# Shaping a nanobody against a gpT-like phage head protein

The target is a phage major head subunit gpT-like protein from Verrucomicrobiaceae, possibly a single domain of it. The binder is a nanobody of 113 residues.

Target sequence: MSAIHKALIEAIVYLVVAEGSDDRKDDDVRALESVFAELGRATSNELDCLFAAVRAELKETQNPARVDALESIIDSLSD

Starting nanobody: QVQLQESGGGLVQPGGSLRLSCAASGTGARFFAAGWYRQAPGKERELVASINAVGRLKYAESVEGRFTISRDNVKNTLYLQMNSLKPEDTAMYYCRDNLRRSWGQGTQVTVSS

The predicted pose of the binder on its target:
């Protein structure tokens, strides 16, 4: 798995699972929207590579919050 | 953190129309990647229509051309316009926030005489 994919995945997971004040939560959602809008411009091959990296991460974790965050990447970007 | 509430279900005759609404509330409530799912008695929940993170729409083959998903982020509401309804469309309809993986409680749609 490339370091770029790992870094992107960890940033998304952080934003999905982060807790805080109402203002912080709204900022996190807006950041996620910006990230996913750019990812939506990726080619099918690029998204397939990202999904493969996400599934590899899913195999390495049993933490429920992290599992939910990783699966939300797939659910949010799949056609 | 986000609460979803569906409305607009009911009893309708074949060929009729309904518009389902899903209101999102709570911190950061607005629709991003989201969808409508349905479950008939004794069957598994299935995708009806979705909007992904970049606004691309997907429909189940059984509803394509008859149903339209949309969202209004001023009102934080997801819609499902259902036209030309058939008895096969009878189900509990659920709204889902696909980013948060959270579900509404459902609204019943019954297409029957």
């Amino acid at each position: 798995m490339s370091a770029i994919h790992k870094a992107l995945i960890e940033a998304i997971v952080y934003l999905v699972v982060a807790e805080g004040s109402d203002d912080r939560k709204d900022d996190d959602v807006r950041a996620l929207e910006s990230v996913f809008a750019e990812l939506g411009r990726a080619t099918s091959n690029e998204l397939d590579c990202l999904f493969a990296a996400v599934r590899a991460e899913l195999k390495e974790t049993q933490n429920p919050a992290r599992v939910d965050a990783l699966e939300s990447i797939i659910d949010s970007l799949s056609d | 953190q986000v609460q979803l509430q569906e409305s607009g279900g009911g009893l309708v005759q074949p060929g009729g129309s309904l518009r389902l609404s899903c209101a999102a509330s709570g911190t950061g409530a607005r629709f991003f990647a989201a969808g409508w799912y349905r479950q008939a008695p004794g069957k598994e929940r299935e995708l009806v229509a979705s909007i992904n993170a970049v606004g691309r729409l997907k429909y189940a083959e059984s509803v394509e051309g008859r149903f339209t998903i949309s969202r209004d982020n001023v009102k934080n509401t997801l819609y499902l316009q259902m036209n030309s309804l058939k008895p096969e469309d009878t189900a509990m309809y659920y709204c889902r926030d696909n980013l948060r993986r959270s579900w509404g409680q459902g609204t019943q749609v019954t297409v029957s005489s």

The site is mostly helical and rich in acidic residues. One stretch of the target, from Val16 to Gly40, includes hydrophobic Val29, Leu32 and Phe36 alongside Asp22, Asp26 and Glu33. Another runs from Asp68 through Glu71, Ser72, Asp75 and Ser76 to a loop ending at Asp79.

All structures here are predicted, and every effect on binding is a computational judgment of the modelled interface, not a measurement. Numbering is sequential along each chain and follows no antibody scheme. Changes are always in the nanobody, and each design is built on and compared with the template, the best design so far.

## CDR3 and its neighboring loops

Design 1 applies Asn52Val + Arg96Glu + Asn98Phe + Leu99Met to the starting nanobody. In CDR2, Asn52 hydrogen-bonds to target Asp79. In CDR3, Arg96 forms a salt bridge with target Asp75, Asn98 rests against that aspartate, and Leu99 contacts target Leu32 and Phe36. The design is strongly disfavored by the calculation, and no reliable complex emerges. A glutamate facing Asp75 could be repulsive, but the four changes cannot be separated.

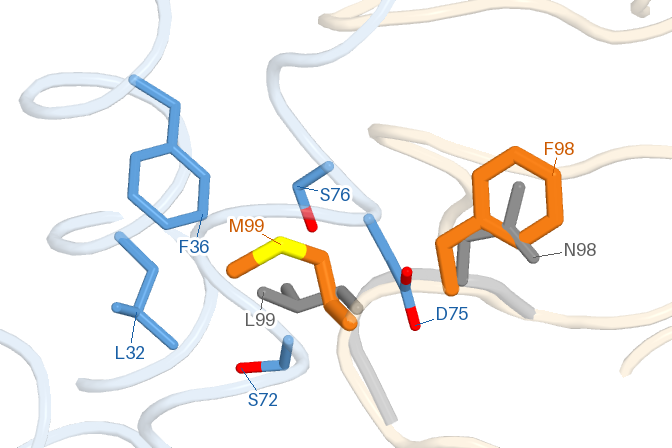
Leu99Met and Asn98Phe, laid onto the template's pose near target Leu32, Phe36 and Asp75, with old side chains gray, new ones orange and target residues blue. Throughout, dashed lines are the polar contacts of just the one model drawn; the text goes by what most predictions agree on, which may be fewer bonds.

Design 2 carries Thr27Glu + Asn52Ser + Asn98His + Arg100Leu. Thr27 in CDR1 hydrogen-bonds to target Asp22, Asn52 and Asn98 meet target Asp79 and Asp75, and Arg100 grazes target Val29. Predicted affinity decreases, and the binding geometry is uncertain. Adding an acid and removing a base may suit this negative surface poorly.

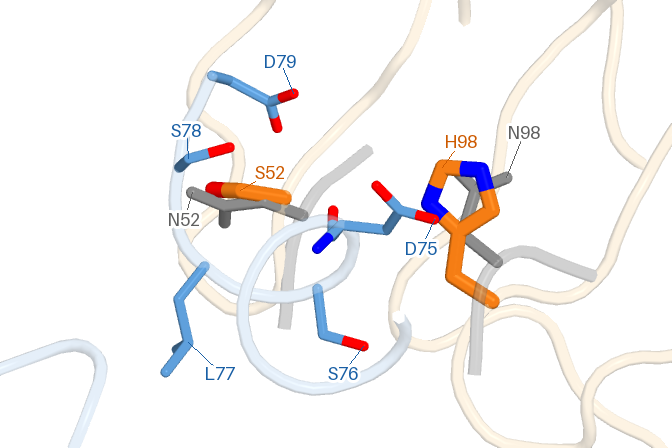
Asn52Ser and Asn98His beside target Asp75, Ser76 and Asp79.

Design 3 combines Val54Thr + Asn98Leu + Leu99Ile + Arg101Ser. Val54 touches target Ala37 and Gly40, Asn98 and Leu99 lie as before, and Arg101 forms salt bridges with target Asp68, Glu71 and Asp75. This design outperforms in silico and becomes the template. Thr54 keeps the contact with target Gly40, Leu98 lies on Asp75, Ile99 meets Leu32, Glu33 and Phe36, and Ser101 only brushes the surface.

Nearby, the nanobody's Arg96 trades target Asp75 for the backbone of Asp68, while framework Tyr37 gains a hydrogen bond to Asp75 and CDR2's Arg56 reaches Asp79. A smaller residue at 101 may let the loop settle differently, although no single change can be credited from this comparison.

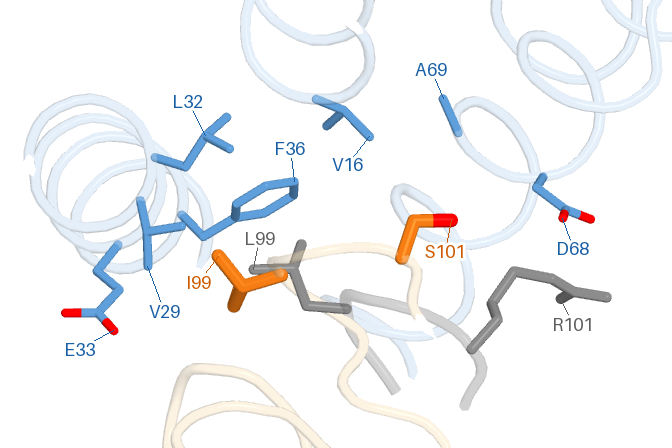
Leu99Ile and Arg101Ser with target Leu32, Phe36, Val16 and Asp68.

Design 4 introduces Thr27Ser + Arg30Lys + Leu98Thr + Ile99Val. Thr27 now only skims target Asp22, the nanobody's Arg30 pairs with target Glu33, and Leu98 and Ile99 cover target Asp75 and the Leu32 patch. The set is computed to be unfavorable. Lys30 keeps the salt bridge, but Val99 no longer reaches target Leu32, and Tyr37 loses its bond to target Asp75. The smaller CDR3 side chains may fill the interface less well.

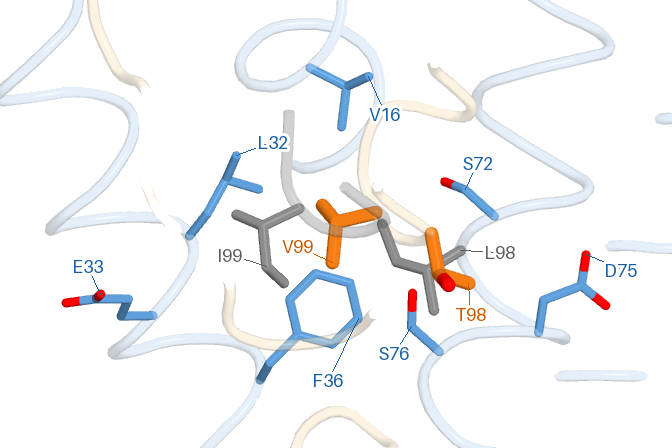
Ile99Val and Leu98Thr near target Leu32, Phe36 and Asp75.

## The edges at CDR1 and CDR2

Design 5 makes the single change Thr27Arg, at that light contact with target Asp22. Predicted affinity is essentially unchanged, and the template stays. Arg27 lies against target Asp22 and forms a salt bridge with Asp23. An ion pair at the edge of an interface may gain little over contact with water.

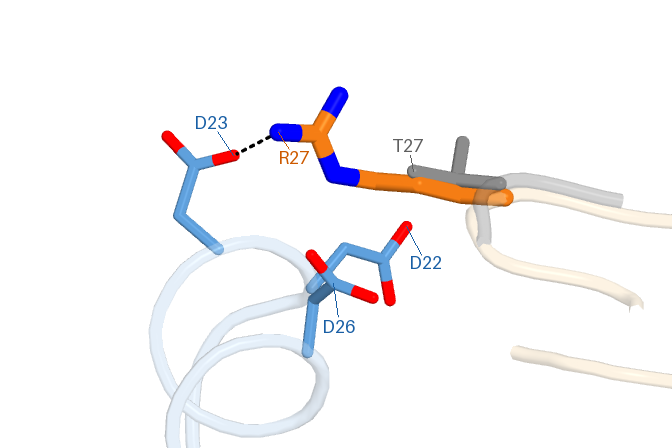
Thr27Arg beside target Asp22, Asp23 and Asp26.

Design 6 tests Thr54Asn, where the threonine sits on target Gly40. It underperforms in silico. Asn54 keeps that contact and adds a hydrogen bond to the glycine's backbone, while the nanobody's Gln1 loses a backbone hydrogen bond to target Asp22. The local contacts do not explain the decline.

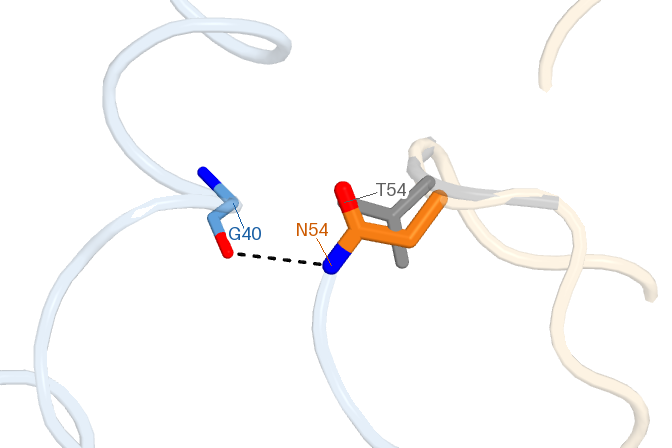
Thr54Asn at target Gly40.

## The hydrophobic patch and its surroundings

In design 7, Ile99Phe replaces the side chain lying on target Leu32, Glu33 and Phe36. Predicted affinity decreases sharply, and the nanobody has no dependable placement. The aromatic ring is probably too bulky for a space that accommodates isoleucine or leucine.

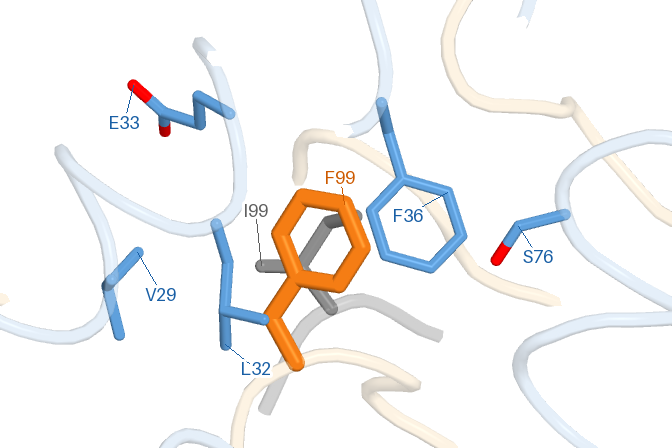
Ile99Phe among target Val29, Leu32, Glu33 and Phe36.

Design 8 carries Gly28Met + Arg30His + Ala33Pro + Leu98Asp. Gly28 lies just within reach of target Asp26, the nanobody's Arg30 pairs with target Glu33, and Ala33 and Leu98 touch target Ser76 and Asp75, respectively. The calculation strongly disfavors it and gives no trustworthy arrangement. Plausible causes include a weakened ion pair, a proline constraining CDR1 and a new acid beside Asp75.

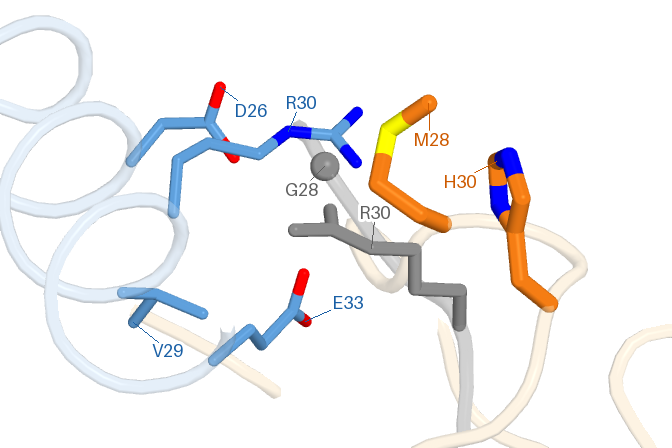
Arg30His and Gly28Met, laid onto the template's pose near target Asp26, Arg30 and Glu33.

Design 9 brings together Phe32Arg + Ala53Pro + Arg96Ser + Arg100Thr. Phe32 leans on target Glu33, while Ala53 touches target Phe36 and shares a backbone hydrogen bond with Ser76. Arg96 bonds to the backbone of target Asp68, and Arg100 contacts target Val29 and pairs with Asp26. The result is computed to be highly unfavorable, with the complex poorly defined. Proline lacks an amide hydrogen and could break the backbone pairing, though any of the four changes may contribute.

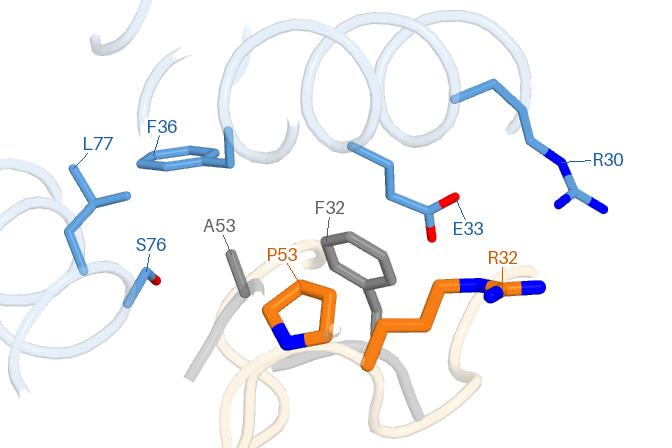
Ala53Pro and Phe32Arg, laid onto the template's pose beside target Glu33, Phe36 and Ser76.

## Contacts with the acidic helices

Design 10 makes the change Arg96Lys, at the residue bonded to the backbone of target Asp68. Predicted affinity increases greatly, and this becomes the template. Lys96 keeps that bond and adds one to target Ser72. Around it, framework Arg45 gains a salt bridge with target Glu71, Leu98 reaches Ser76, and Ser101 bonds to the Asp68 backbone. Lysine's compact ammonium group likely fits here better than the broad guanidinium of arginine, letting its neighbors close in.

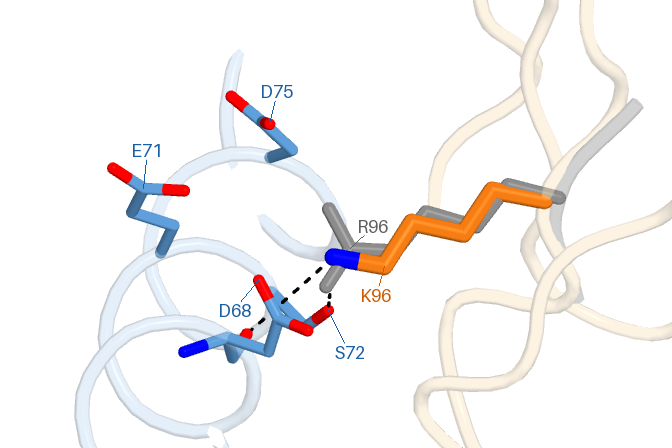
Arg96Lys with target Asp68, Glu71, Ser72 and Asp75.

Design 11 applies Phe32Lys to the ring resting on target Glu33. It is disfavored by the calculation. Lys32 touches the glutamate without forming a salt bridge, and the nanobody's Arg30 and Arg45 lose their pairings with target Asp26 and Glu71. The ring may provide a supporting shape that a flexible lysine cannot.

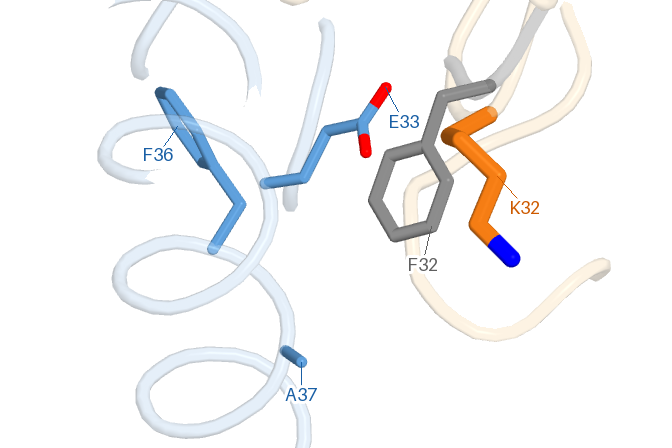
Phe32Lys near target Glu33, Phe36 and Ala37.

Design 12 combines Ala29Ser + Thr54Val + Arg56Ser + Lys96Arg. Ala29 has no steady partner, Thr54 sits on target Gly40, Arg56 pairs with target Asp79, and Lys96 bonds to target Asp68 and Ser72. It underperforms by a wide margin in silico. Val54 still touches Gly40, but Ser56 gives up the salt bridge and Arg96 misses Ser72. Undoing the change of design 10 probably accounts for much of the loss.

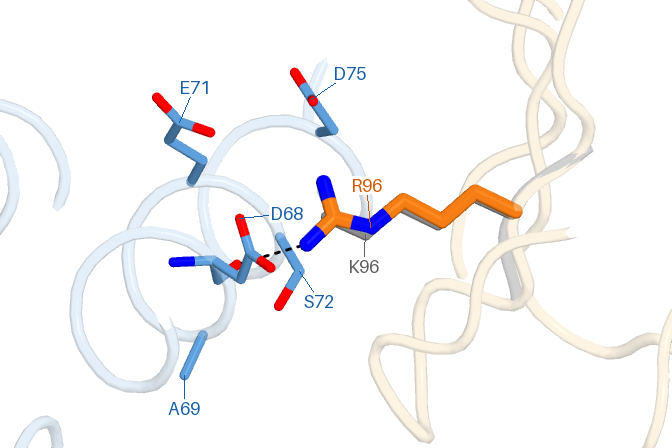
Lys96Arg beside target Asp68, Glu71 and Ser72.

Design 13 tests Ser101Arg, restoring the starting residue where serine bonds to the backbone of target Asp68. Predicted affinity decreases steeply. Arg101 forms a salt bridge with Asp68 and contacts target Val16 and Ser72, yet the nanobody loses the links from Lys96 to Asp68, Tyr37 to Asp75 and Arg45 to Glu71. The long side chain appears to displace a more valuable network, which suggests that serine contributed to design 3.

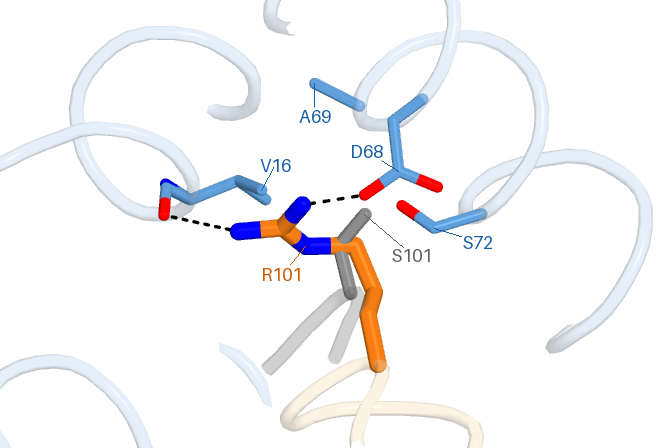
Ser101Arg among target Val16, Asp68, Ala69 and Ser72.

## CDR1 and CDR3 across the helical face

Design 14 carries Phe32Leu + Ala33Ile + Ile99Leu + Arg100Lys. In that order, the old residues touch target Glu33, Ser76, the Leu32 and Phe36 pair, and Val29. These changes are computed to be very unfavorable, and no convincing binding mode results. Each preserves chemical class but alters shape, and isoleucine may crowd the place where alanine met Ser76.

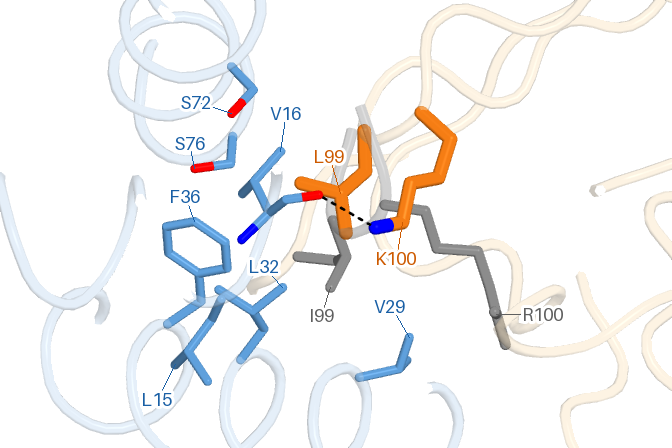
Ile99Leu and Arg100Lys near target Val29, Leu32 and Phe36.

Design 15 introduces Phe32Arg + Ala33Ser + Arg56Ala + Lys96Gly. Phe32 and Ala33 rest on target Glu33 and Ser76, Arg56 pairs with target Asp79, and Lys96 bridges target Asp68 and Ser72. It is heavily disfavored by the calculation, leaving the nanobody's position unresolved. Removing the side chains at 56 and 96 probably takes away polar anchors, though neither loss is isolated.

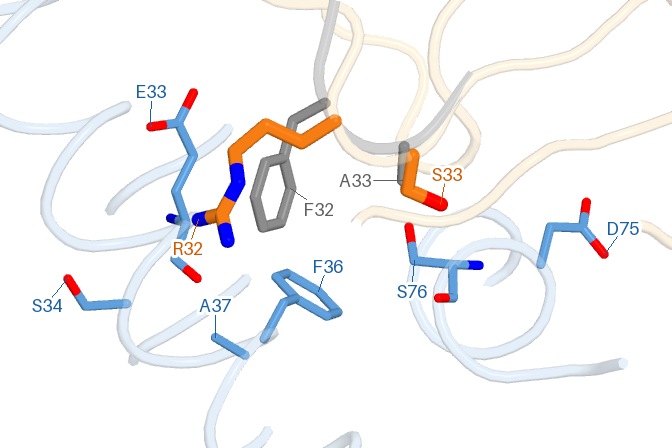
Phe32Arg and Ala33Ser, laid onto the template's pose near target Glu33, Phe36 and Ser76.

Design 16 makes the change Leu98Asn, where leucine covers target Asp75 and Ser76. Predicted affinity decreases markedly. Asn98 hydrogen-bonds to target Ser72 and makes a backbone hydrogen bond with Ser76, but leaves Asp75. Even on this polar surface, close nonpolar contact seems to be worth more than the added hydrogen bonds.

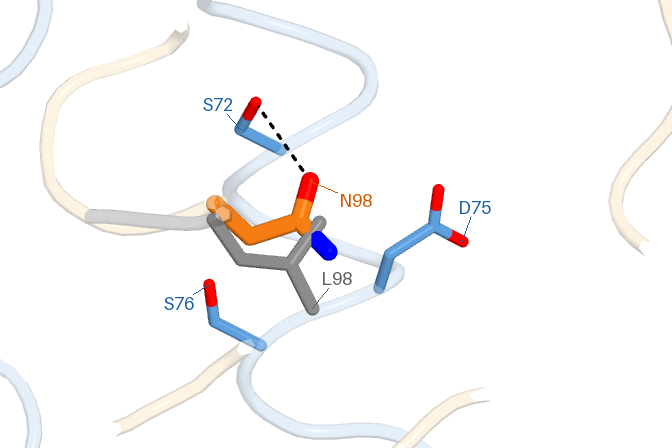
Leu98Asn with target Ser72, Asp75 and Ser76.

Design 17 applies Arg100Lys alone, at the contact with target Val29. It underperforms badly in silico. Lys100 keeps that contact and bonds to the backbone of target Val16, while the nanobody's Arg30 and Arg45 lose their salt bridges to target Asp26 and Glu71. The lysine may shift how the nanobody sits; charge alone evidently does not make the two bases interchangeable.

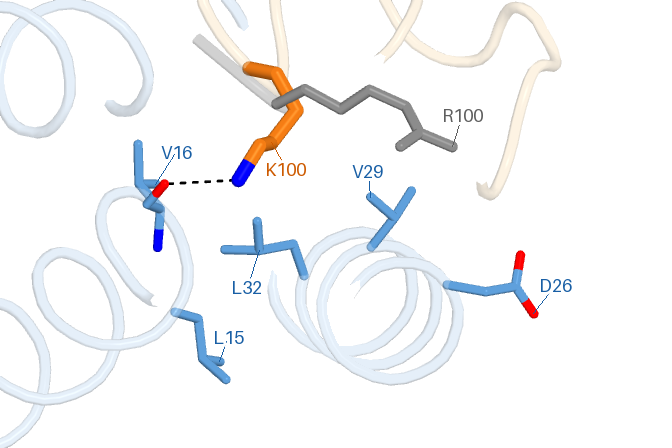
Arg100Lys near target Val16, Asp26 and Val29.

## What the target asks of a binder

The best design is design 10, which differs from the start by Val54Thr + Arg96Lys + Asn98Leu + Leu99Ile + Arg101Ser. It far outperforms the starting nanobody in silico, although confidence in its modelled interface is only moderate.

Final nanobody: QVQLQESGGGLVQPGGSLRLSCAASGTGARFFAAGWYRQAPGKERELVASINATGRLKYAESVEGRFTISRDNVKNTLYLQMNSLKPEDTAMYYCKDLIRSSWGQGTQVTVSS

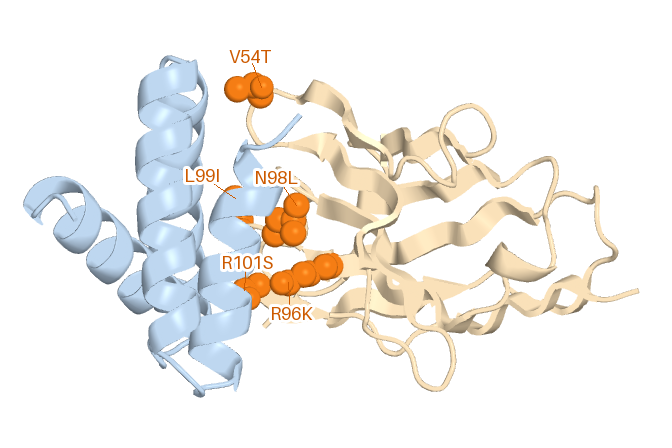
The whole final complex, with the target pale blue, the nanobody pale orange and the side chains that differ from the start shown as orange spheres.

The predictions favor a closely fitted CDR3, and single changes support each of its key positions. Position 96 suits lysine, reaching target Ser72 and the Asp68 backbone, with a small serine at 101 leaving it room. Leucine at 98 covers target Asp75 and Ser76, isoleucine at 99 fits against target Leu32 and Phe36, and arginine is preferred over lysine at 100, beside target Val29.

Around this core, phenylalanine is favored over lysine at 32 and threonine over asparagine at 54, while position 27 accepts threonine or arginine. The best model also pairs the nanobody's Arg30 with target Asp26 and Glu33, Arg45 with Asp68 and Glu71, Arg56 with Asp79, and Tyr37 with Asp75. Small alanines at 33 and 53 lie against target Ser76. None of these supporting residues is tested alone.

The predictions argue against an aromatic ring at 99, asparagine at 98 and arginine at 96 or 101. With less certainty, since they appear only in combinations, they also discourage new acids and prolines in the contact loops. Although the target is acidic, no single change that adds positive charge improves predicted binding, so a side chain should be chosen for its fit and for the neighboring contacts it preserves.